Editing an antibody Fv against UPF0122 protein VUQ09_04115

The target is UPF0122 protein VUQ09_04115, whose residues carry no prefix: MQLEKTLKMNMLFDFYGELLTNKQQDYLHYYYREDYSLGEIAEQTGVTRQAVFDNIRRSEALLNDYEQSLQLYKKNKERQQKMNQLRTYIDKHYDQDQTLQALVRALK

The starting Fv, with its heavy (H:) and light (L:) chains each numbered sequentially: VH: QVQLVQSGAEVKKPGASVKVSCKAFGYTFTESFIHWVRQAPGQGLEWVGWIFPYDGVTRYAQKFQGRVTMTRDTSISTAYMELSRLRSDDTAVYYCARHPLGSGGTIDSWGQGTMVTVSS VL: DIQMTQSPSSVSASVGDRVTIACQASQYINSYLNWYQQRPGKAPQLLIYKASSLQSGVPSRFSGSGSGTDFTLTINSLQPEDFATYYCQQNFDNPFTFGGGTKLEIK

Modelled complex:
């Protein structure tokens, strides 16, 4: 399993998972969060291993399509970059302002 | 208080189209799916499809694919369902219903229904 | 599509009775099963979601149980206002599908 793909899919699932059916959410949860094999999911749900694979592949495609339209993942990354720049500037120039330091630490 | 207010009853001839509106109140319109469900006289409930108002993505029951179009106008918090090439067996009450994001797919509020009668 | 089969199609009962309505899914749906009440001439109203969770404002005499494929709605101590048709509905997979309904008539 490719680490980069897994990290991206888990983030997209956090952002867009509620836009999927409960079946799709359950299968992705078992596969990406519980580390179940396709065979274990198939056994629990009473379907073939291929049906599980097809469902997961469709779900991944939908998550990518939602990101292409909504870009919450991209916007979140851009926001964090700007927040890191802000923290760095404040640490360098305002390290004695305890109120400002506390406010910046409260940001996410 | 969540409220869905639908447009009034329609009488149509076979082959025509109908467009039903559903105006949402008391919640953030773009944070819930709108489902459309119909009920023929004396019959049970039949799911037609849903729209997610944030981006306009839709999903339709296969039976209606090619005849139904769901749209929305986020500036007035209103969803629409248009059904074309009407037949007498499309005579039904059409409901819009809210499914909040994060509710696990639960429909928790319904409009009052719109009667669509298709007759020659 | 997931077919939902409700039984019985109608039931006649007295105030104070215990009534049980069954719902069976044609395939595994975990606990993604809702119950609705529809009074004559009115839109459906949610009673129970996720098989057993009671919707806010619904009296505690209503309860739901089940998982997988077999589900039950129970009304303990039937009241006159419970005269209605009851529908189960799966929201596990598209299309969402409803049972055929159970009409509850008060004797």
């Amino acid at each position: 399993m490719q680490l980069e793909k897994t990290l991206k899919m888990n983030m997209l699932f956090d952002f867009y998972g509620e836009l999927l059916t409960n079946k799709q959410q359950d299968y992705l949860h078992y596969y990406y969060r519980e580390d179940y094999s396709l065979g274990e999911i198939a056994e629990q749900t009473g379907v073939t291993r291929q049906a599980v694979f097809d469902n997961i592949r469709r779900s991944e495609a939908l998550l990518n399509d939602y990101e292409q339209s909504l870009q919450l993942y991209k916007k979140n990354k851009e926001r964090q970059q700007k927040m890191n720049q802000l923290r760095t500037y404040i640490d360098k120039h305002y390290d004695q302002d305890q109120t400002l330091q506390a406010l910046v630490r409260a940001l996410k | 208080q969540v409220q869905l207010v639908q447009s009034g009853a329609e009488v149509k001839k076979p082959g025509a189209s109908v467009k039903v509106s559903c105006k949402a109140f008391g919640y953030t319109f773009t944070e819930s799916f709108i489902h459309w469900v119909r009920q023929a006289p004396g019959q049970g409930l039949e799911w037609v499809g849903w729209i997610f108002p944030y981006d306009g993505v839709t999903r339709y029951a296969q039976k209606f694919q090619g005849r139904v179009t769901m749209t929305r106008d986020t500036s007035i918090s209103t969803a629409y369902m248009e059904l074309s090439r009407l037949r007498s067996d499309d005579t039904a009450v059409y409901y819009c219903a809210r499914h909040p994001l994060g509710s696990g797919g639960t429909i928790d509020s319904w409009g009052q229904g719109t009667m669509v009668t298709v007759s020659s | 599509d997931i077919q939902m089969t409700q039984s019985p199609s109608s039931v006649s009962a007295s105030v104070g009775d215990r009534v049980t309505i069954a719902c069976q899914a044609s395939q595994y749906i975990n606990s993604y099963l809702n119950w609705y009440q529809q009074r004559p001439g009115k839109a459906p109203q949610l009673l129970i979601y996720k098989a057993s969770s009671l919707q806010s404002g619904v009296p505690s005499r209503f309860s739901g149980s089940g998982s997988g494929t077999d589900f039950t709605l129970t009304i303990n101590s039937l009241q006159p206002e419970d005269f209605a048709t009851y529908y189960c509905q799966q929201n596990f997979d598209n299309p969402f599908t409803f049972g055929g309904g159970t009409k509850l008539e008060i004797k």

However believable they seem, all the structures and binding effects here are computed, and none is measured.

1. What does the edit L:D93->S, in CDR-L3, do to the starting design? It makes a poorer predicted binder, so the starting design remains the running best. L:D93 lies against the target's K23 and forms a salt bridge with it. Serine is shorter and uncharged, and losing that charge pair is the likely cost, although the new complex is modelled too uncertainly to show what the serine does.

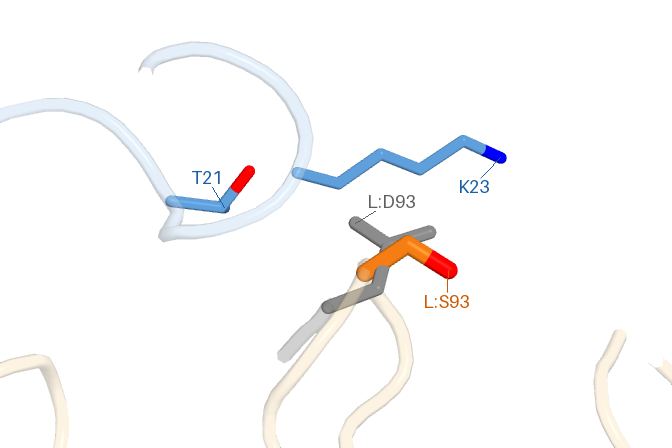
The edit L:D93->S, with the old side chain in gray, the new one in orange, and target residues T21 and K23 in blue. The close-ups each come from a single predicted structure, whose polar contacts are dashed; a bond that most other predictions lack is treated as absent in the text.

2. How does the design fare with L:F92->D, one position earlier in the same loop? It is a poorer predicted binder, and the edit is dropped. L:F92 rests against N22 and K23, and its backbone hydrogen-bonds to theirs. No reliable placement emerges with aspartate. A reasonable inference is that a negative charge is unwelcome so near the target's acidic D26.

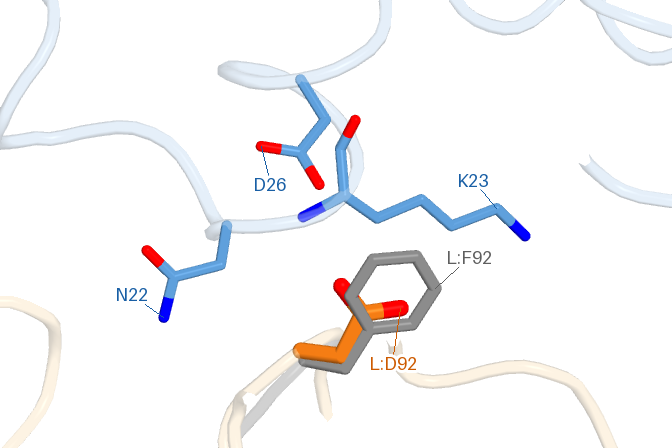
L:F92->D, laid onto the earlier design's pose, with target residues N22, K23 and D26.

3. What comes of L:N91->T, also in CDR-L3? Predicted binding is about the same, and the running best stands. L:N91 hydrogen-bonds to N22 through its backbone, which threonine does too, probably explaining the tolerance. Elsewhere, H:V57 loses contact with Y66 and L:N94 with T21, at no evident net cost.

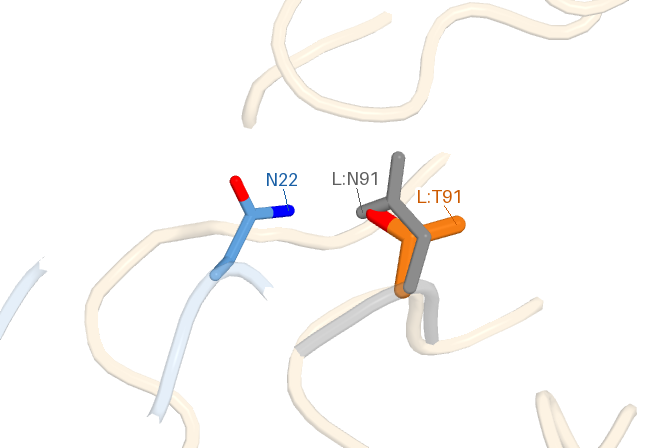
L:N91->T beside target residue N22.

4. In CDR-L1, what is the effect of L:Y32->M? This design is a far poorer predicted binder and is set aside. L:Y32 sits against N22 and D26 and hydrogen-bonds to D26. Flexible methionine has neither the flat ring nor the hydroxyl, so it presumably cannot do the same work. The prediction gives no dependable contacts for checking this.

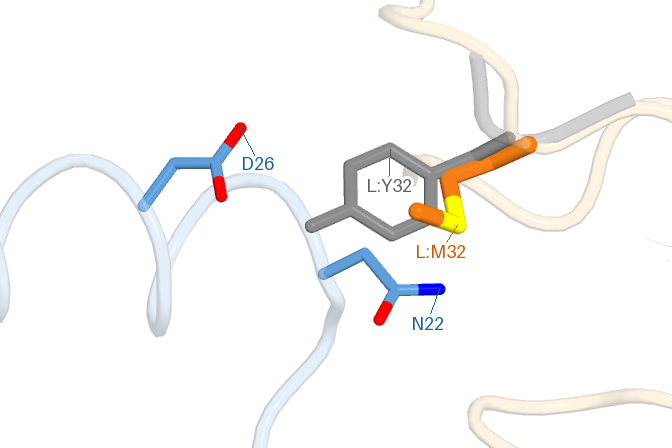
L:Y32->M with target residues N22 and D26.

5. Does L:N30->P, in the same loop, change the prediction? Hardly: the design is a comparable predicted binder, and the edit is not kept. L:N30 hydrogen-bonds to D26, whereas proline, which has no donor to offer, only grazes it. That bond therefore seems dispensable, perhaps because L:Y32 also provides D26 with a partner.

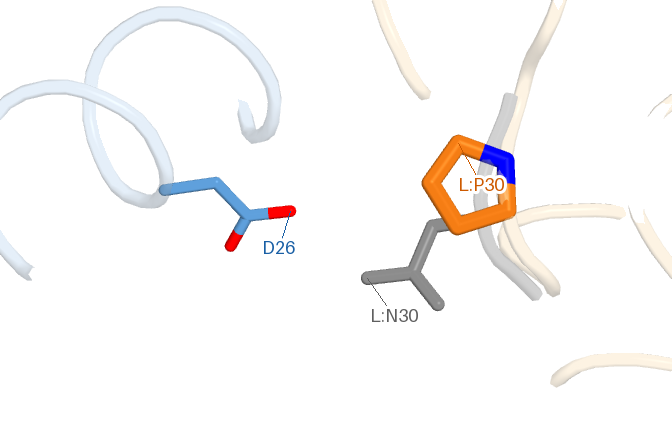
L:N30->P next to target residue D26.

6. What happens with L:Y32->L in CDR-L1? The result is a poorer predicted binder, so tyrosine stays. Leucine is bulky and hydrophobic, but it cannot hydrogen-bond to D26 or lay a ring against N22 and D26. Taken with methionine, it suggests that hydrophobic bulk alone is not enough here. Neither design has a trustworthy pose, so the contacts cannot say why methionine costs more.

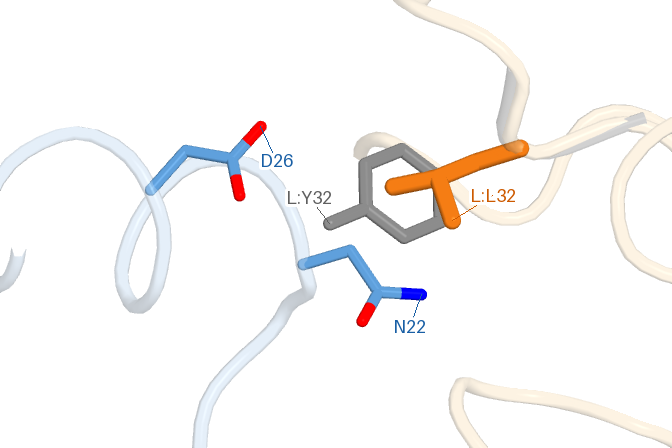
L:Y32->L, superimposed on the earlier design's pose, with target residues N22 and D26.

7. Back in CDR-L3, where does L:F92->E leave the design? It is a poorer predicted binder than the running best and is discarded. The ring that lay against N22 and K23 is gone, and the Fv finds no convincing position on the target. Glutamate reaches farther than aspartate but has the same charge, so repulsion from D26 is a plausible cause in both cases.

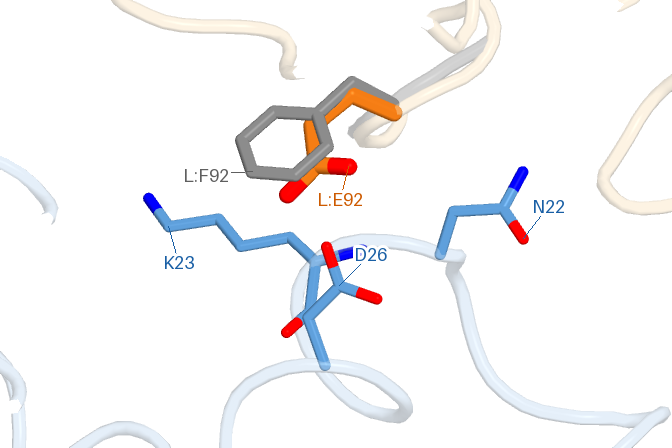
L:F92->E, placed on the earlier design's pose, with target residues N22, K23 and D26.

8. And what of L:F92->T at that position? Predicted binding is roughly unchanged, and phenylalanine is retained. Threonine makes no consistent contact with the target, and the Fv shifts. H:E31 gains a salt bridge with K75, H:F52 meets L70, and H:Y54 hydrogen-bonds to S69. Meanwhile H:V57 leaves Y66, L:Y28 leaves T45, and the H:G104 backbone loses its bond to N22. The gains may offset the losses. Since a neutral residue can replace the ring, charge looks more likely to be the trouble with the acidic edits.

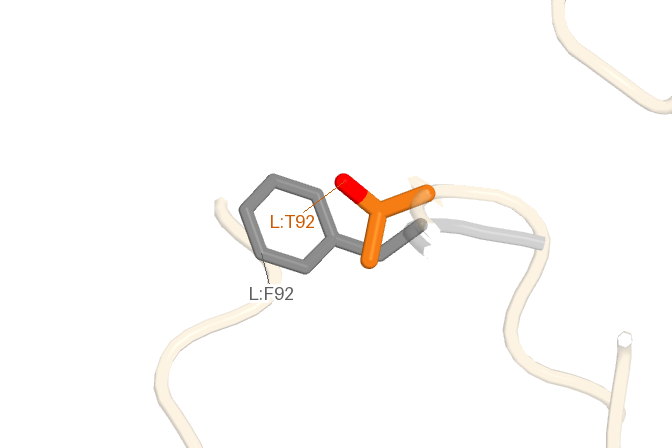
L:F92->T, with the old binder laid onto the new pose and no target residue near enough to draw.

9. How does L:N91->H, in CDR-L3, compare with the running best? It gives an about equal predicted binder and is not carried forward. Histidine keeps the backbone hydrogen bond to N22 and adds one from its side chain. The addition brings no clear benefit, possibly because polar groups must give up bonds to water in order to pair with each other.

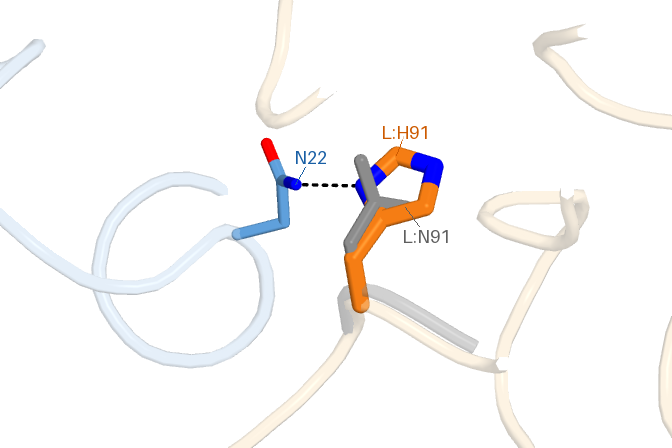
L:N91->H alongside target residue N22.

10. What follows from L:N30->E in CDR-L1? A poorer predicted binder follows, and the running best is unchanged. Asparagine can donate a hydrogen bond to D26, whereas glutamate would face it with a like charge. The modelled pose is too doubtful to confirm repulsion. Still, proline gives up the same bond without penalty, which points to the added charge as the problem.

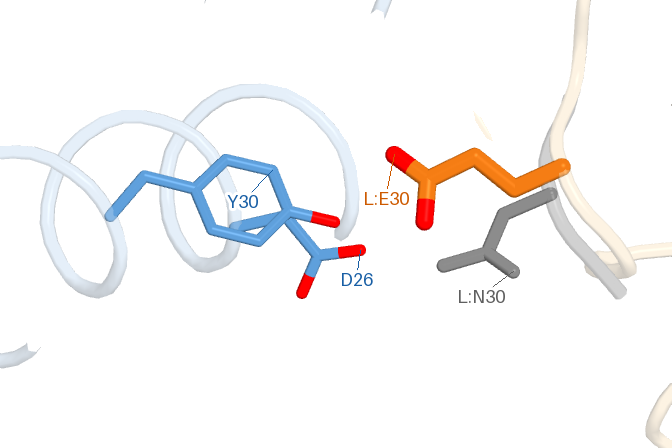
L:N30->E with the target's D26 and Y30.

11. On the heavy chain, what does H:G102->L do in CDR-H3? The design is neither a better nor a poorer predicted binder, so glycine stays. The backbone hydrogen bond to E18 survives, and leucine adds side-chain contact with that residue. There is evidently room for it, but a charged glutamate may offer little reward to a nonpolar neighbor.

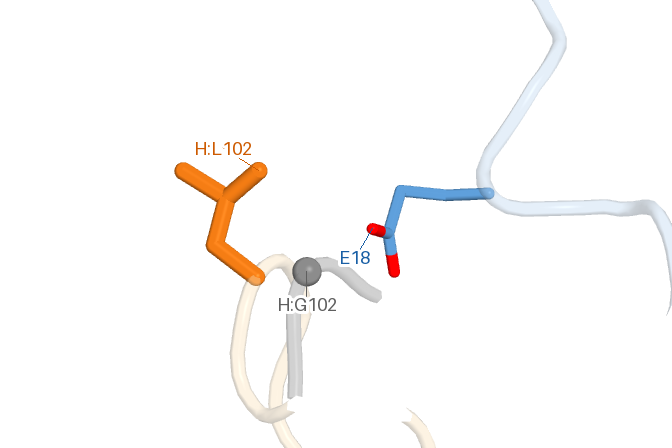
H:G102->L beside target residue E18.

12. How does L:F92->W, in CDR-L3, turn out? It yields a better predicted binder, which becomes the running best. Tryptophan preserves phenylalanine's contacts with N22 and K23, including the backbone hydrogen bonds, and extends to D26 and Y27. The larger ring system probably helps by covering the next turn of this target helix without bringing a negative charge toward D26.

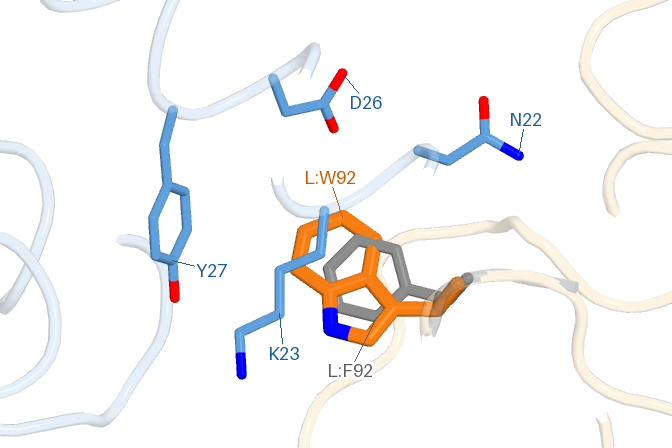
L:F92->W with target residues N22, K23, D26 and Y27.

13. With L:W92 in place, what is the effect of H:L101->V in CDR-H3? Predicted binding stays about level, and leucine is kept. The smaller valine rests against E18 as leucine does, suggesting that either aliphatic side chain can serve. The backbone hydrogen bond between L:W92 and N22 disappears in this design, without a noticeable penalty.

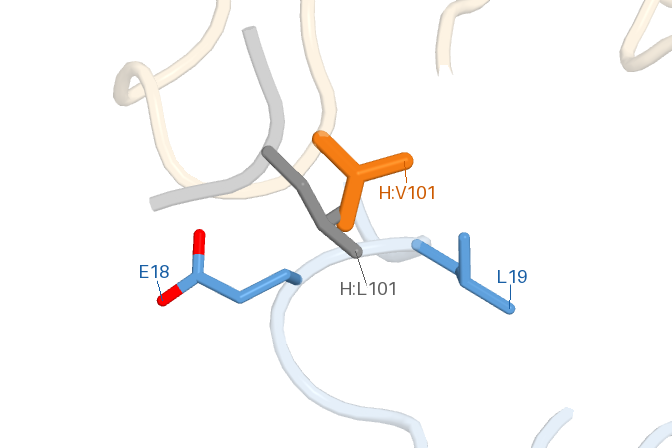
H:L101->V with target residues E18 and L19.

14. In CDR-H2, what results from H:F52->N? This design is a better predicted binder and takes over as the running best, with both H:N52 and L:W92. Phenylalanine lies against L19, while asparagine only brushes it, and H:D55 also loosens its contact with L70. These changes do not explain the improvement. A smaller, polar residue might suit the loop better, but that is conjecture.

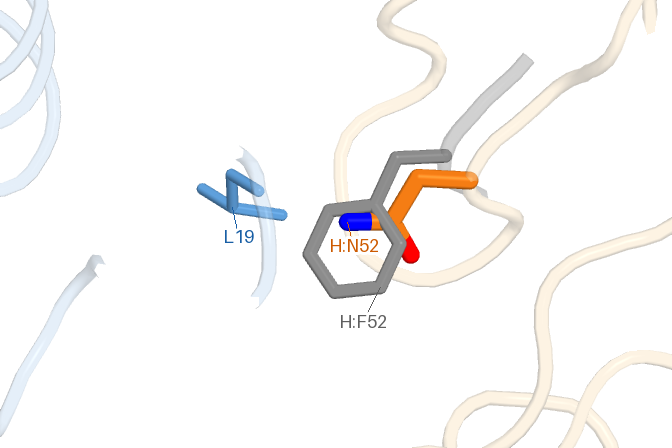
H:F52->N near target residue L19.

15. Farther along CDR-H2, what does H:D55->W bring? It brings a better predicted binder, and the edit joins the running best. Aspartate only skims L70, whereas tryptophan settles against L19, L70 and L72. These leucines form a hydrophobic patch that should suit a broad aromatic ring better than a carboxylate. H:W50, H:N52 and H:V57 now also close against L19, so the gain may reflect a closer fit of the whole loop.

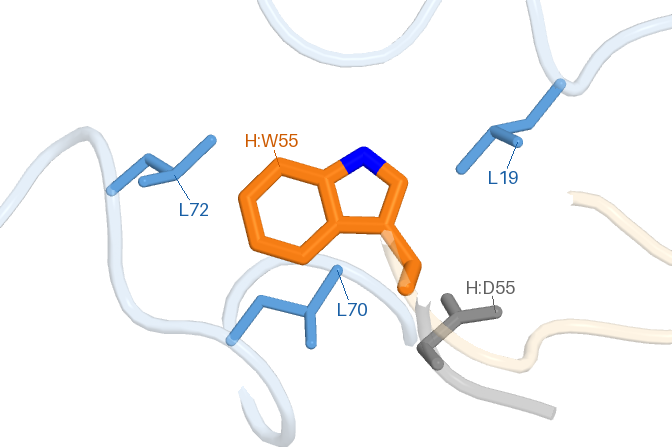
H:D55->W with target residues L19, L70 and L72.

16. What difference does L:Y28->F make in CDR-L1? Very little: the design is a similar predicted binder, and the running best keeps tyrosine. Both rings lie against T45. Phenylalanine lacks only the hydroxyl, so that group appears to contribute little at this position.

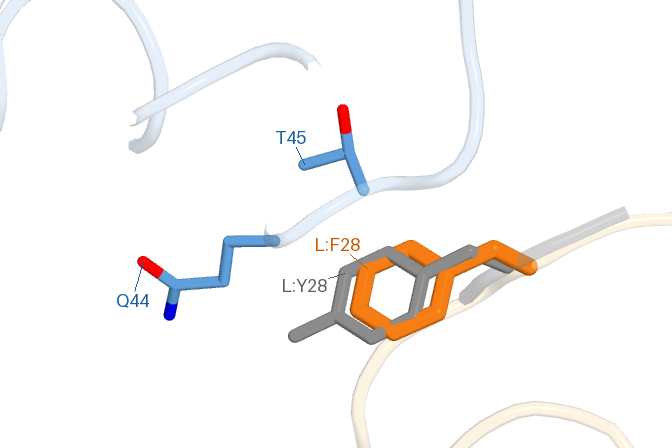
L:Y28->F with target residues Q44 and T45.

The best design overall is design 15, which carries L:F92->W, H:F52->N and H:D55->W. It is a far better predicted binder than the starting Fv, and its interface is modelled with moderate confidence.

Its sequence is: VH: QVQLVQSGAEVKKPGASVKVSCKAFGYTFTESFIHWVRQAPGQGLEWVGWINPYWGVTRYAQKFQGRVTMTRDTSISTAYMELSRLRSDDTAVYYCARHPLGSGGTIDSWGQGTMVTVSS VL: DIQMTQSPSSVSASVGDRVTIACQASQYINSYLNWYQQRPGKAPQLLIYKASSLQSGVPSRFSGSGSGTDFTLTINSLQPEDFATYYCQQNWDNPFTFGGGTKLEIK

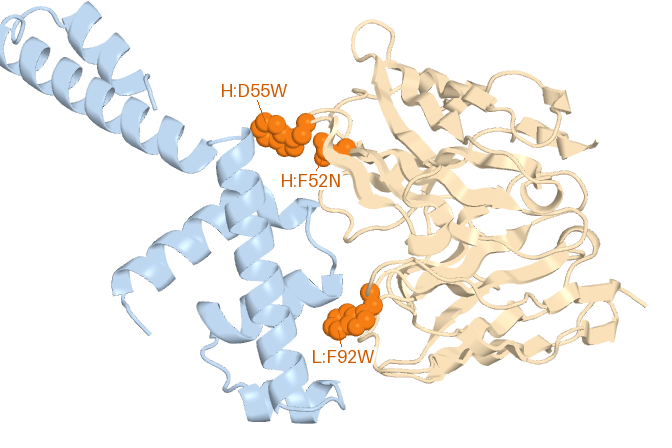
The whole final complex, with the target in pale blue, the binder in pale orange, and the side chains that differ from the start as orange spheres.

The predictions favor a binder that covers two areas of this target. One is the helical stretch from N22 to Y27, held mainly by the light chain. Here they favor tryptophan at L:92 for its reach, tyrosine at L:32 for its ring and its hydrogen bond to D26, and aspartate at L:93 opposite K23. The other is the patch of L19, L70 and L72, held by CDR-H2. Here they favor tryptophan at H:55 and the smaller, polar asparagine at H:52, although that tryptophan is tested only with the asparagine present. In the final model H:F33, H:W50 and H:V57 also gather around L19, and H:R59 hydrogen-bonds to Y66.

Other positions are more forgiving. Predicted binding changes little with threonine or histidine at L:91, proline at L:30, phenylalanine at L:28, valine at H:101 or leucine at H:102, even where the edit adds a contact. What the predictions disfavor is an acidic side chain at L:30 or L:92 near D26, methionine or leucine in place of L:Y32, and giving up the charge at L:93 that pairs with K23.